Scientist: The target is the ECF RNA polymerase sigma factor SigH from Planctomycetota, possibly just one domain of it.

Target sequence: MTESANPQSPNSPRDASESSSDSQKGVLADALDSSDPDTGEACSQESPPVDISDPAIIAQYEPYLRMLARTQMRRAYQAKIGASDMVQQAMLQAVQGLDGFRGATEAEFRAWLRQILARHLCHLDRDLHRDKRDIRREQSMEQKLAQSSMRLEGLLAGRGPTASQQFVLGENVIQVADAINRLPGTQADAVRLHYLDGLKLSEVAEQMGKSTGAVAGLLHRGMKTLRRQLG

Starting 76-residue minibinder: SAAAERARRQLDFYLAAARQIVDQGRGAGRFTDKNYRLLRKLLANIERLERQQPIVYSPAEQALIEEVRRVIRAGD

Co-folded model of the target and the binder:
Amino acid sequence: MTESANPQSPNSPRDASESSSDSQKGVLADALDSSDPDTGEACSQESPPVDISDPAIIAQYEPYLRMLARTQMRRAYQAKIGASDMVQQAMLQAVQGLDGFRGATEAEFRAWLRQILARHLCHLDRDLHRDKRDIRREQSMEQKLAQSSMRLEGLLAGRGPTASQQFVLGENVIQVADAINRLPGTQADAVRLHYLDGLKLSEVAEQMGKSTGAVAGLLHRGMKTLRRQLG
Amino acid sequence: SAAAERARRQLDFYLAAARQIVDQGRGAGRFTDKNYRLLRKLLANIERLERQQPIVYSPAEQALIEEVRRVIRAGD
Repeated sequence: MTESANPQSPNSPRDASESSSDSQKGVLADALDSSDPDTGEACSQESPPVDISDPAIIAQYEPYLRMLARTQMRRAYQAKIGASDMVQQAMLQAVQGLDGFRGATEAEFRAWLRQILARHLCHLDRDLHRDKRDIRREQSMEQKLAQSSMRLEGLLAGRGPTASQQFVLGENVIQVADAINRLPGTQADAVRLHYLDGLKLSEVAEQMGKSTGAVAGLLHRGMKTLRRQLG
Repeated sequence: SAAAERARRQLDFYLAAARQIVDQGRGAGRFTDKNYRLLRKLLANIERLERQQPIVYSPAEQALIEEVRRVIRAGD
């Protein structure tokens, strides 16, 4: 009667006390297990309209874009050029292209801004030469940013007292991104890598050069702070 | 106040965008019709903020706004 052990979502900070355990947890897995694959950020009836008559609307998305940029930028390059500088360049490009935006909603506007950001992130690779734009690389980068954006939205849905209550208004996504950006640097890094880039605890630990216990502690404190600020 | 901080962030954004457009036109040796349209729109929003909030400009910010006005006037 050996039933195989129930497979559980492995995504858990609680494994900090166990040296590199890989089968555990999943308390927040429902935030990353979005059950609605049809819910892109495009064409959602839940997304409010966006007013682009004032170009400063773009600046309201800076915390969102900065969080996404930080998720994709390798740690080695961040000392050379900051995510804030990359995002500022993308926002200024967005001003010059704003008359080409054809959507109507905040979700569509976020998707449009992600395309611009993805282009700039692909150009960051000055060490590897760049002869011309590679549209497939830009599309792949935009898909990664969209995944992180969906994971961000799943954090809100998975954290509320009633998970069904909040699949958010776009402003809540910006507020969560801003709160993550304000975390102490190593806590913010751990949160982005684990919850927004989807890395396992051991992979986060490897990238940060820390023990899995240290990473679990960072995640615990980071998420506690976010729940207090947003909750 | 939060309203004053929001207005200042909006102003900083308008000025950064205007700086970029001015630098692009100077580097190219001319301003395009799109450049003039954007500069007029940015200046109009700066002036709207001035009517809504007291604003103190640095000398560099004043110089940029004056240059934007000169560029717009030359394009008229």

Where does the binder sit?

Colleague: Its first two helices cover a hydrophobic target patch of P55, A56, I58, A59, L92 and V95, bordered by D54, Q96 and D99. All the complexes are modelled and all outcomes predicted, not measured.

Scientist: Would N45H, in binder helix 2, bind more weakly than the starting design, or more strongly?

Colleague: More strongly, the predictions say. N45 only grazes target D54 and P55, whereas histidine rests against D54 and hydrogen-bonds to the S53 backbone. Its larger polar ring probably bridges the gap. This candidate becomes the current lead.

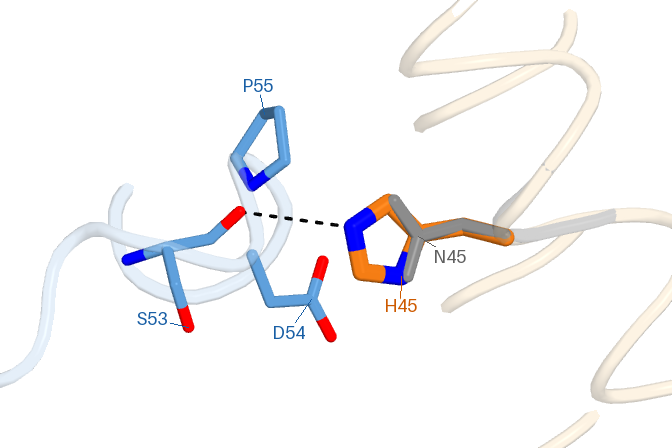
N45H, with the old side chain gray, the new one orange, and target S53, D54 and P55 blue. Here and below, any dashes link polar atoms that lie close in one sampled model; the discussion ignores those that don't recur across predictions.

Scientist: True or false: adding L42F in helix 2 changes binding very little.

Colleague: False; predicted binding improves. Phenylalanine keeps leucine's contact with target P55 and also reaches V95, plausibly covering more hydrophobic surface. The pose shifts: binder F13 trades target P55 and A56 for L92, binder Y14 loses its hydrogen bond to D54, and binder R9 pairs with E62 while nearing the target's like-charged R66. The current lead now carries both mutations.

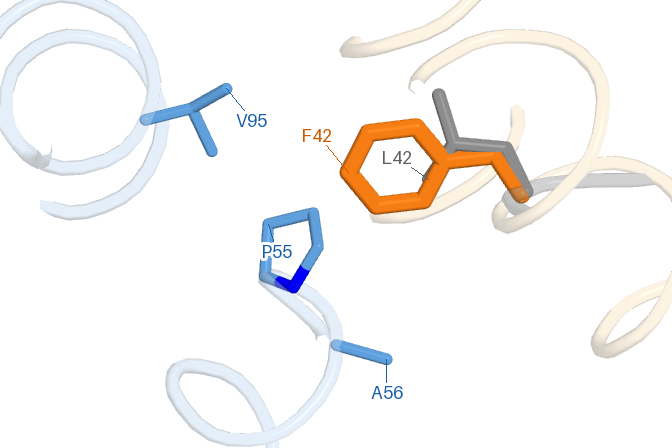
L42F beside target P55, A56 and V95.

Scientist: Hypothetically, would F13A in helix 1 make binding worse or better?

Colleague: Far worse, by prediction. F13 nestles among target I58, A59, M91, L92 and V95. Alanine's methyl group presumably leaves that space empty, and no reliable pose emerges.

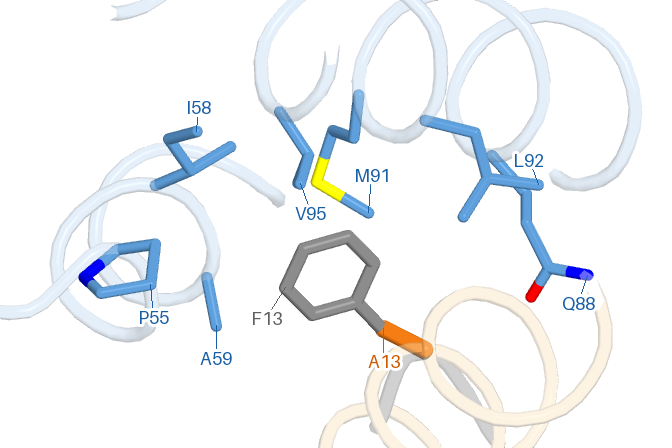
F13A overlaid on the current lead's pose, near target I58, M91 and V95.

Scientist: Would F13W hurt the binder's grip?

Colleague: Yes, it is expected to weaken it greatly. Tryptophan keeps phenylalanine's partners and adds target Q88, so the contacts don't explain the loss. The bulkier ring may simply fit less comfortably.

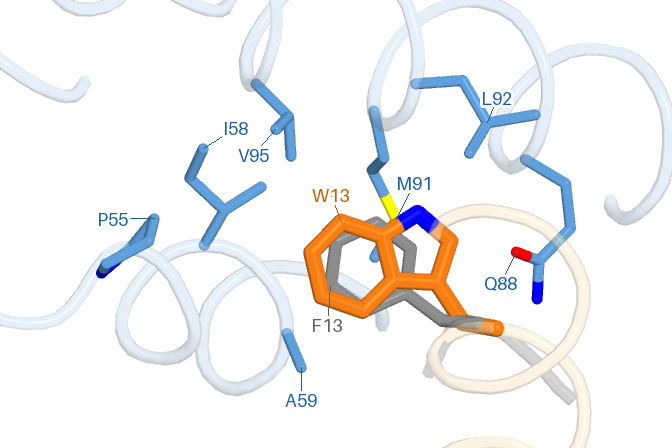
F13W among target I58, Q88, M91 and L92.

Scientist: Which direction does affinity move with K34H in helix 2?

Colleague: Sharply downward, as computed. Lysine's salt bridge with target D99 gives way to a hydrogen bond with the Q96 backbone. The binder shifts, gaining some contacts but separating its R9 from target E62 and its F13 from M91. Shorter and mostly neutral, histidine seems a poor substitute near an aspartate.

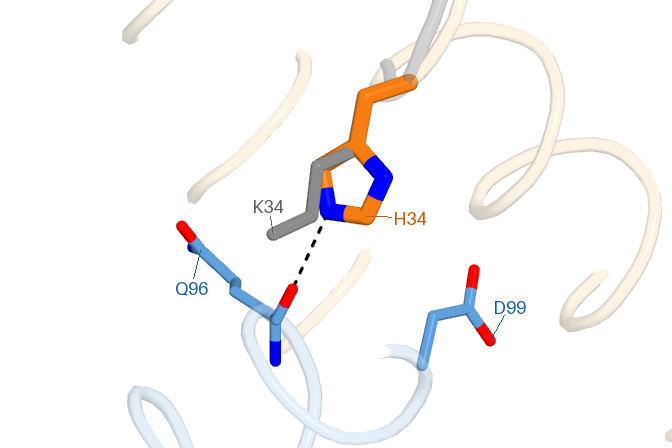
K34H with target Q96 and D99.

Scientist: Give me a call on D12N in helix 1: keep, cut, or indifferent?

Colleague: Indifferent; predicted binding is flat. Either residue only brushes target Q88, so the negative charge here appears to matter little. The current lead retains D12.

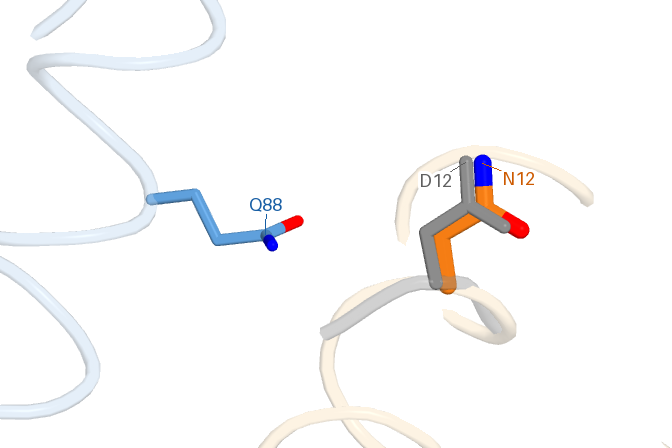
D12N next to target Q88.

Scientist: Would the K34G candidate bind more weakly than the current lead, or more strongly?

Colleague: Much more weakly, according to the models. The salt bridge to target D99 disappears, and glycine makes no lasting contact. Its flexibility may also loosen helix 2.

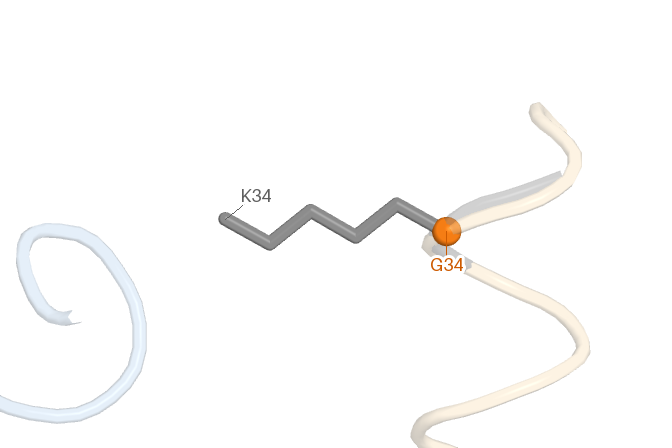
K34G, with no target residue close enough to draw.

Scientist: True or false: A17P in helix 1 makes little difference to binding.

Colleague: False; modelled binding deteriorates badly. A17 hardly meets target L92, yet the proline candidate cannot be placed with confidence. Proline lacks the backbone hydrogen that a helix relies on, so it probably distorts the segment carrying binder F13.

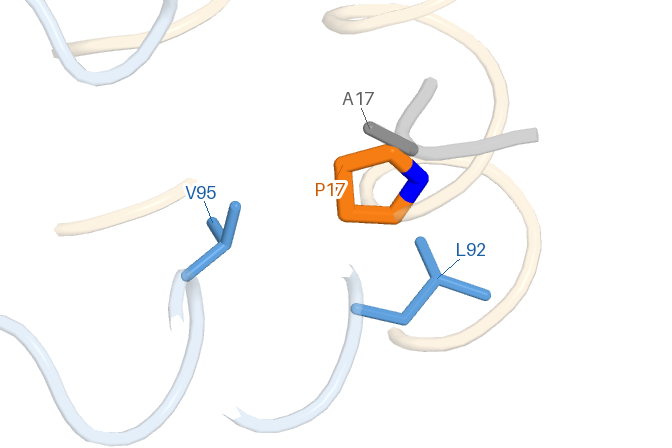
A17P near target L92 and V95.

Scientist: Suppose the mutation is F13M. Worse or better?

Colleague: Much worse, the predictions indicate. Methionine still touches target I58, A59, M91 and V95 but loses L92. New contacts from binder R9, Q10 and A16 don't compensate. A flexible chain apparently cannot replace the flat, rigid ring.

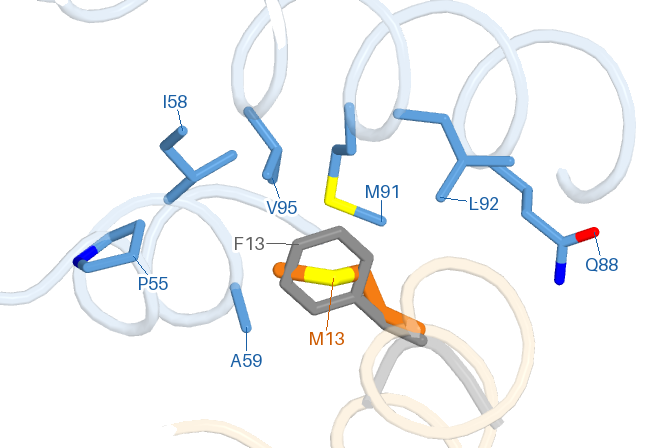
F13M amid target I58, A59, M91, L92 and V95.

Scientist: Would Y14I in helix 1 loosen the binder's hold?

Colleague: Yes, predicted binding falls steeply. Tyrosine lies against target A56 and A59, while isoleucine reaches only A56. Binder R48 gains a salt bridge with target D54, but binder R9 loses its bridge to E62, and binder A16 and Q20 lose packing. The ring's reach may help seat the whole helix.

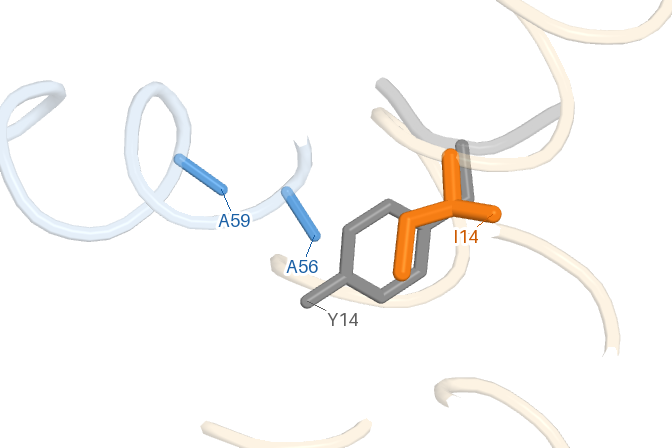
Y14I beside target A56 and A59.

Scientist: Which way does affinity go with A16R in helix 1?

Colleague: Far downward, in the models. Alanine tucks against target L92, whereas arginine merely skims Q88. Binder F13 also loses L92, and binder Q20 leaves target Q96 for L92. A long, charged side chain probably doesn't suit this close hydrophobic contact.

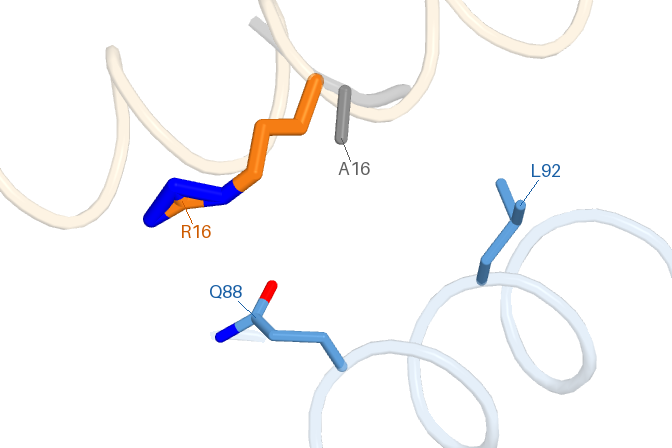
A16R with target Q88 and L92.

Scientist: Keep, cut, or indifferent on Q24D in helix 1?

Colleague: Indifferent; computed binding is about level, and Q24 stays. The shorter aspartate scarcely reaches target Q96, and the hydrogen bonds to it from binder positions 20 and 24 vanish. They seem to contribute little, perhaps because water can replace them.

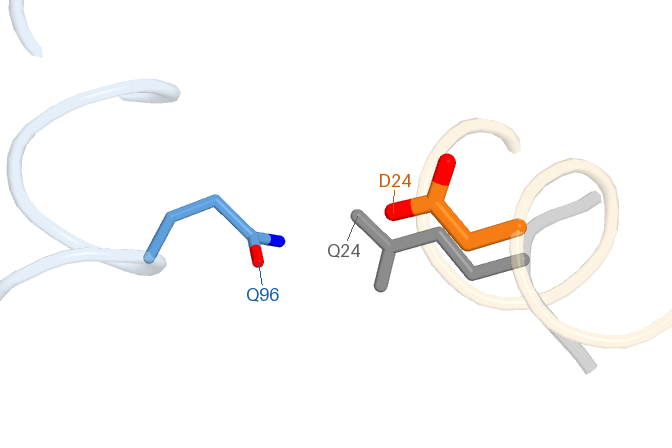
Q24D near target Q96.

Scientist: Would F42M bind more weakly than the current lead, or more strongly?

Colleague: More weakly, by prediction. Phenylalanine presses on target P55 and V95, while methionine only brushes P55 and A56. Binder L38 picks up V95, evidently without making up the difference. As with leucine, a nonaromatic chain seems to cover this surface less well.

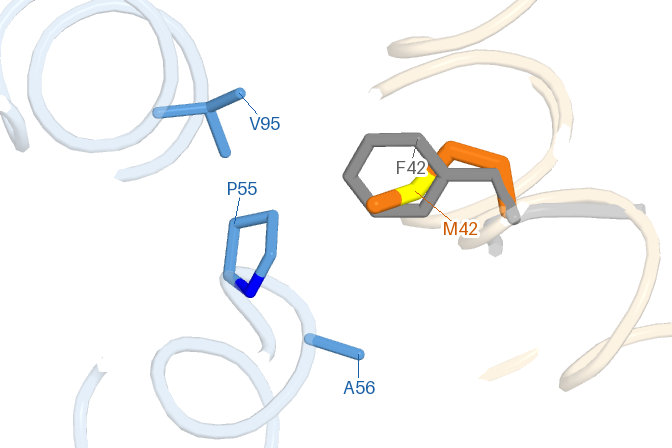
F42M alongside target P55, A56 and V95.

Scientist: True or false: F13V leaves binding nearly unchanged.

Colleague: False; expected binding is far poorer, and no dependable pose is found. Valine is hydrophobic but probably too short to span target I58 to L92 as phenylalanine does. Its branching also suits helices poorly.

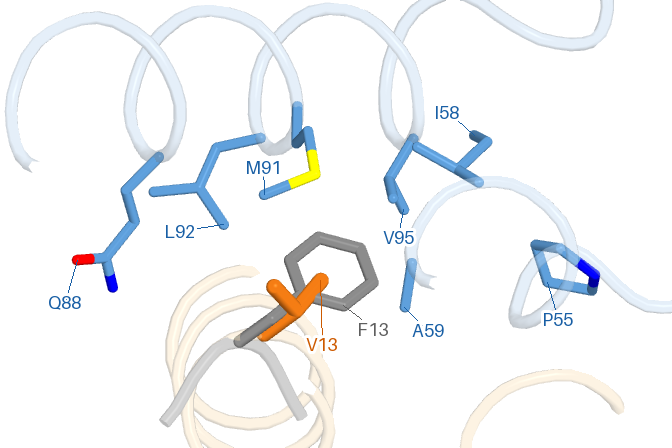
F13V with target I58, M91, L92 and V95.

Scientist: Hypothetically, would K34M make for a worse binder or a better one?

Colleague: A far worse one, as modelled, with no trustworthy placement on the target. Methionine approaches lysine's length and favors helices but cannot form the salt bridge with target D99. Together with histidine and glycine, it suggests that the positive charge is what counts.

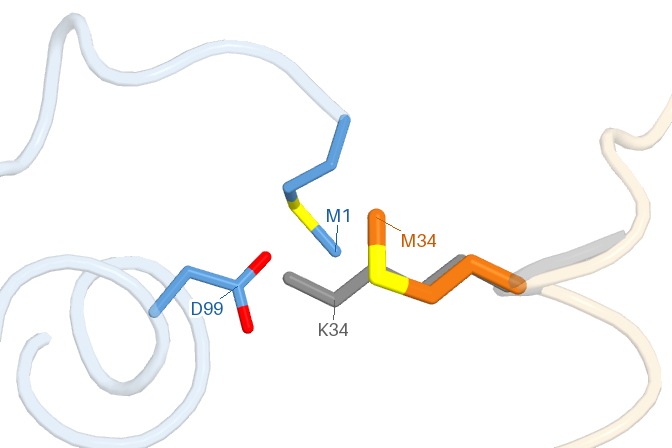
K34M overlaid on the current lead's pose, with target M1 and D99.

Scientist: Would R9N in helix 1 hurt the grip?

Colleague: No, binding is predicted to hold steady. Arginine forms a salt bridge with target E62 but also lies against positively charged R66, while asparagine hardly touches either. Attraction and repulsion may roughly cancel. The current lead keeps R9.

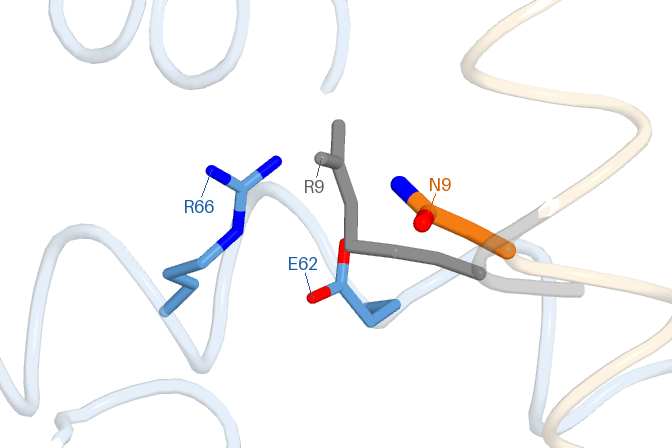
R9N near target E62 and R66.

Scientist: Which candidate comes out best overall?

Colleague: The one carrying N45H and L42F, which is predicted to bind far better than the starting design, with a confidently modelled interface.

Final sequence: SAAAERARRQLDFYLAAARQIVDQGRGAGRFTDKNYRLLRKFLAHIERLERQQPIVYSPAEQALIEEVRRVIRAGD

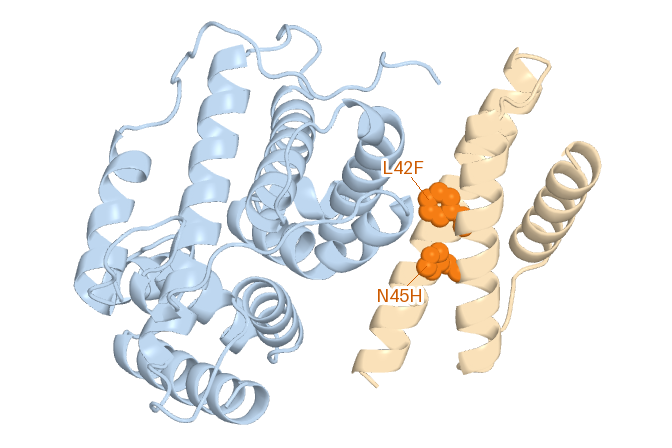
The final complex, with the target pale blue, the binder pale orange, and the H45 and F42 side chains as orange spheres.

Scientist: So what does this target want from a binder?

Colleague: The predictions favor well-fitted aromatic rings on its hydrophobic patch: binder F13 among target I58, A59, M91, L92 and V95, binder F42 over P55 and V95, and binder Y14 along A56 and A59. Around them, they favor a small residue at binder position 16, a positive lysine at 34 for target D99, and histidine at 45, which in the final pose hydrogen-bonds to target D54 and leans on D54 and A56.

Binder positions 9, 12 and 24 look more forgiving, though each is judged on a single mutation. The predictions argue against shrinking or enlarging F13, giving up the rings at 14 and 42, neutralizing K34, putting a bulky charged residue at 16, or interrupting helix 1 with proline.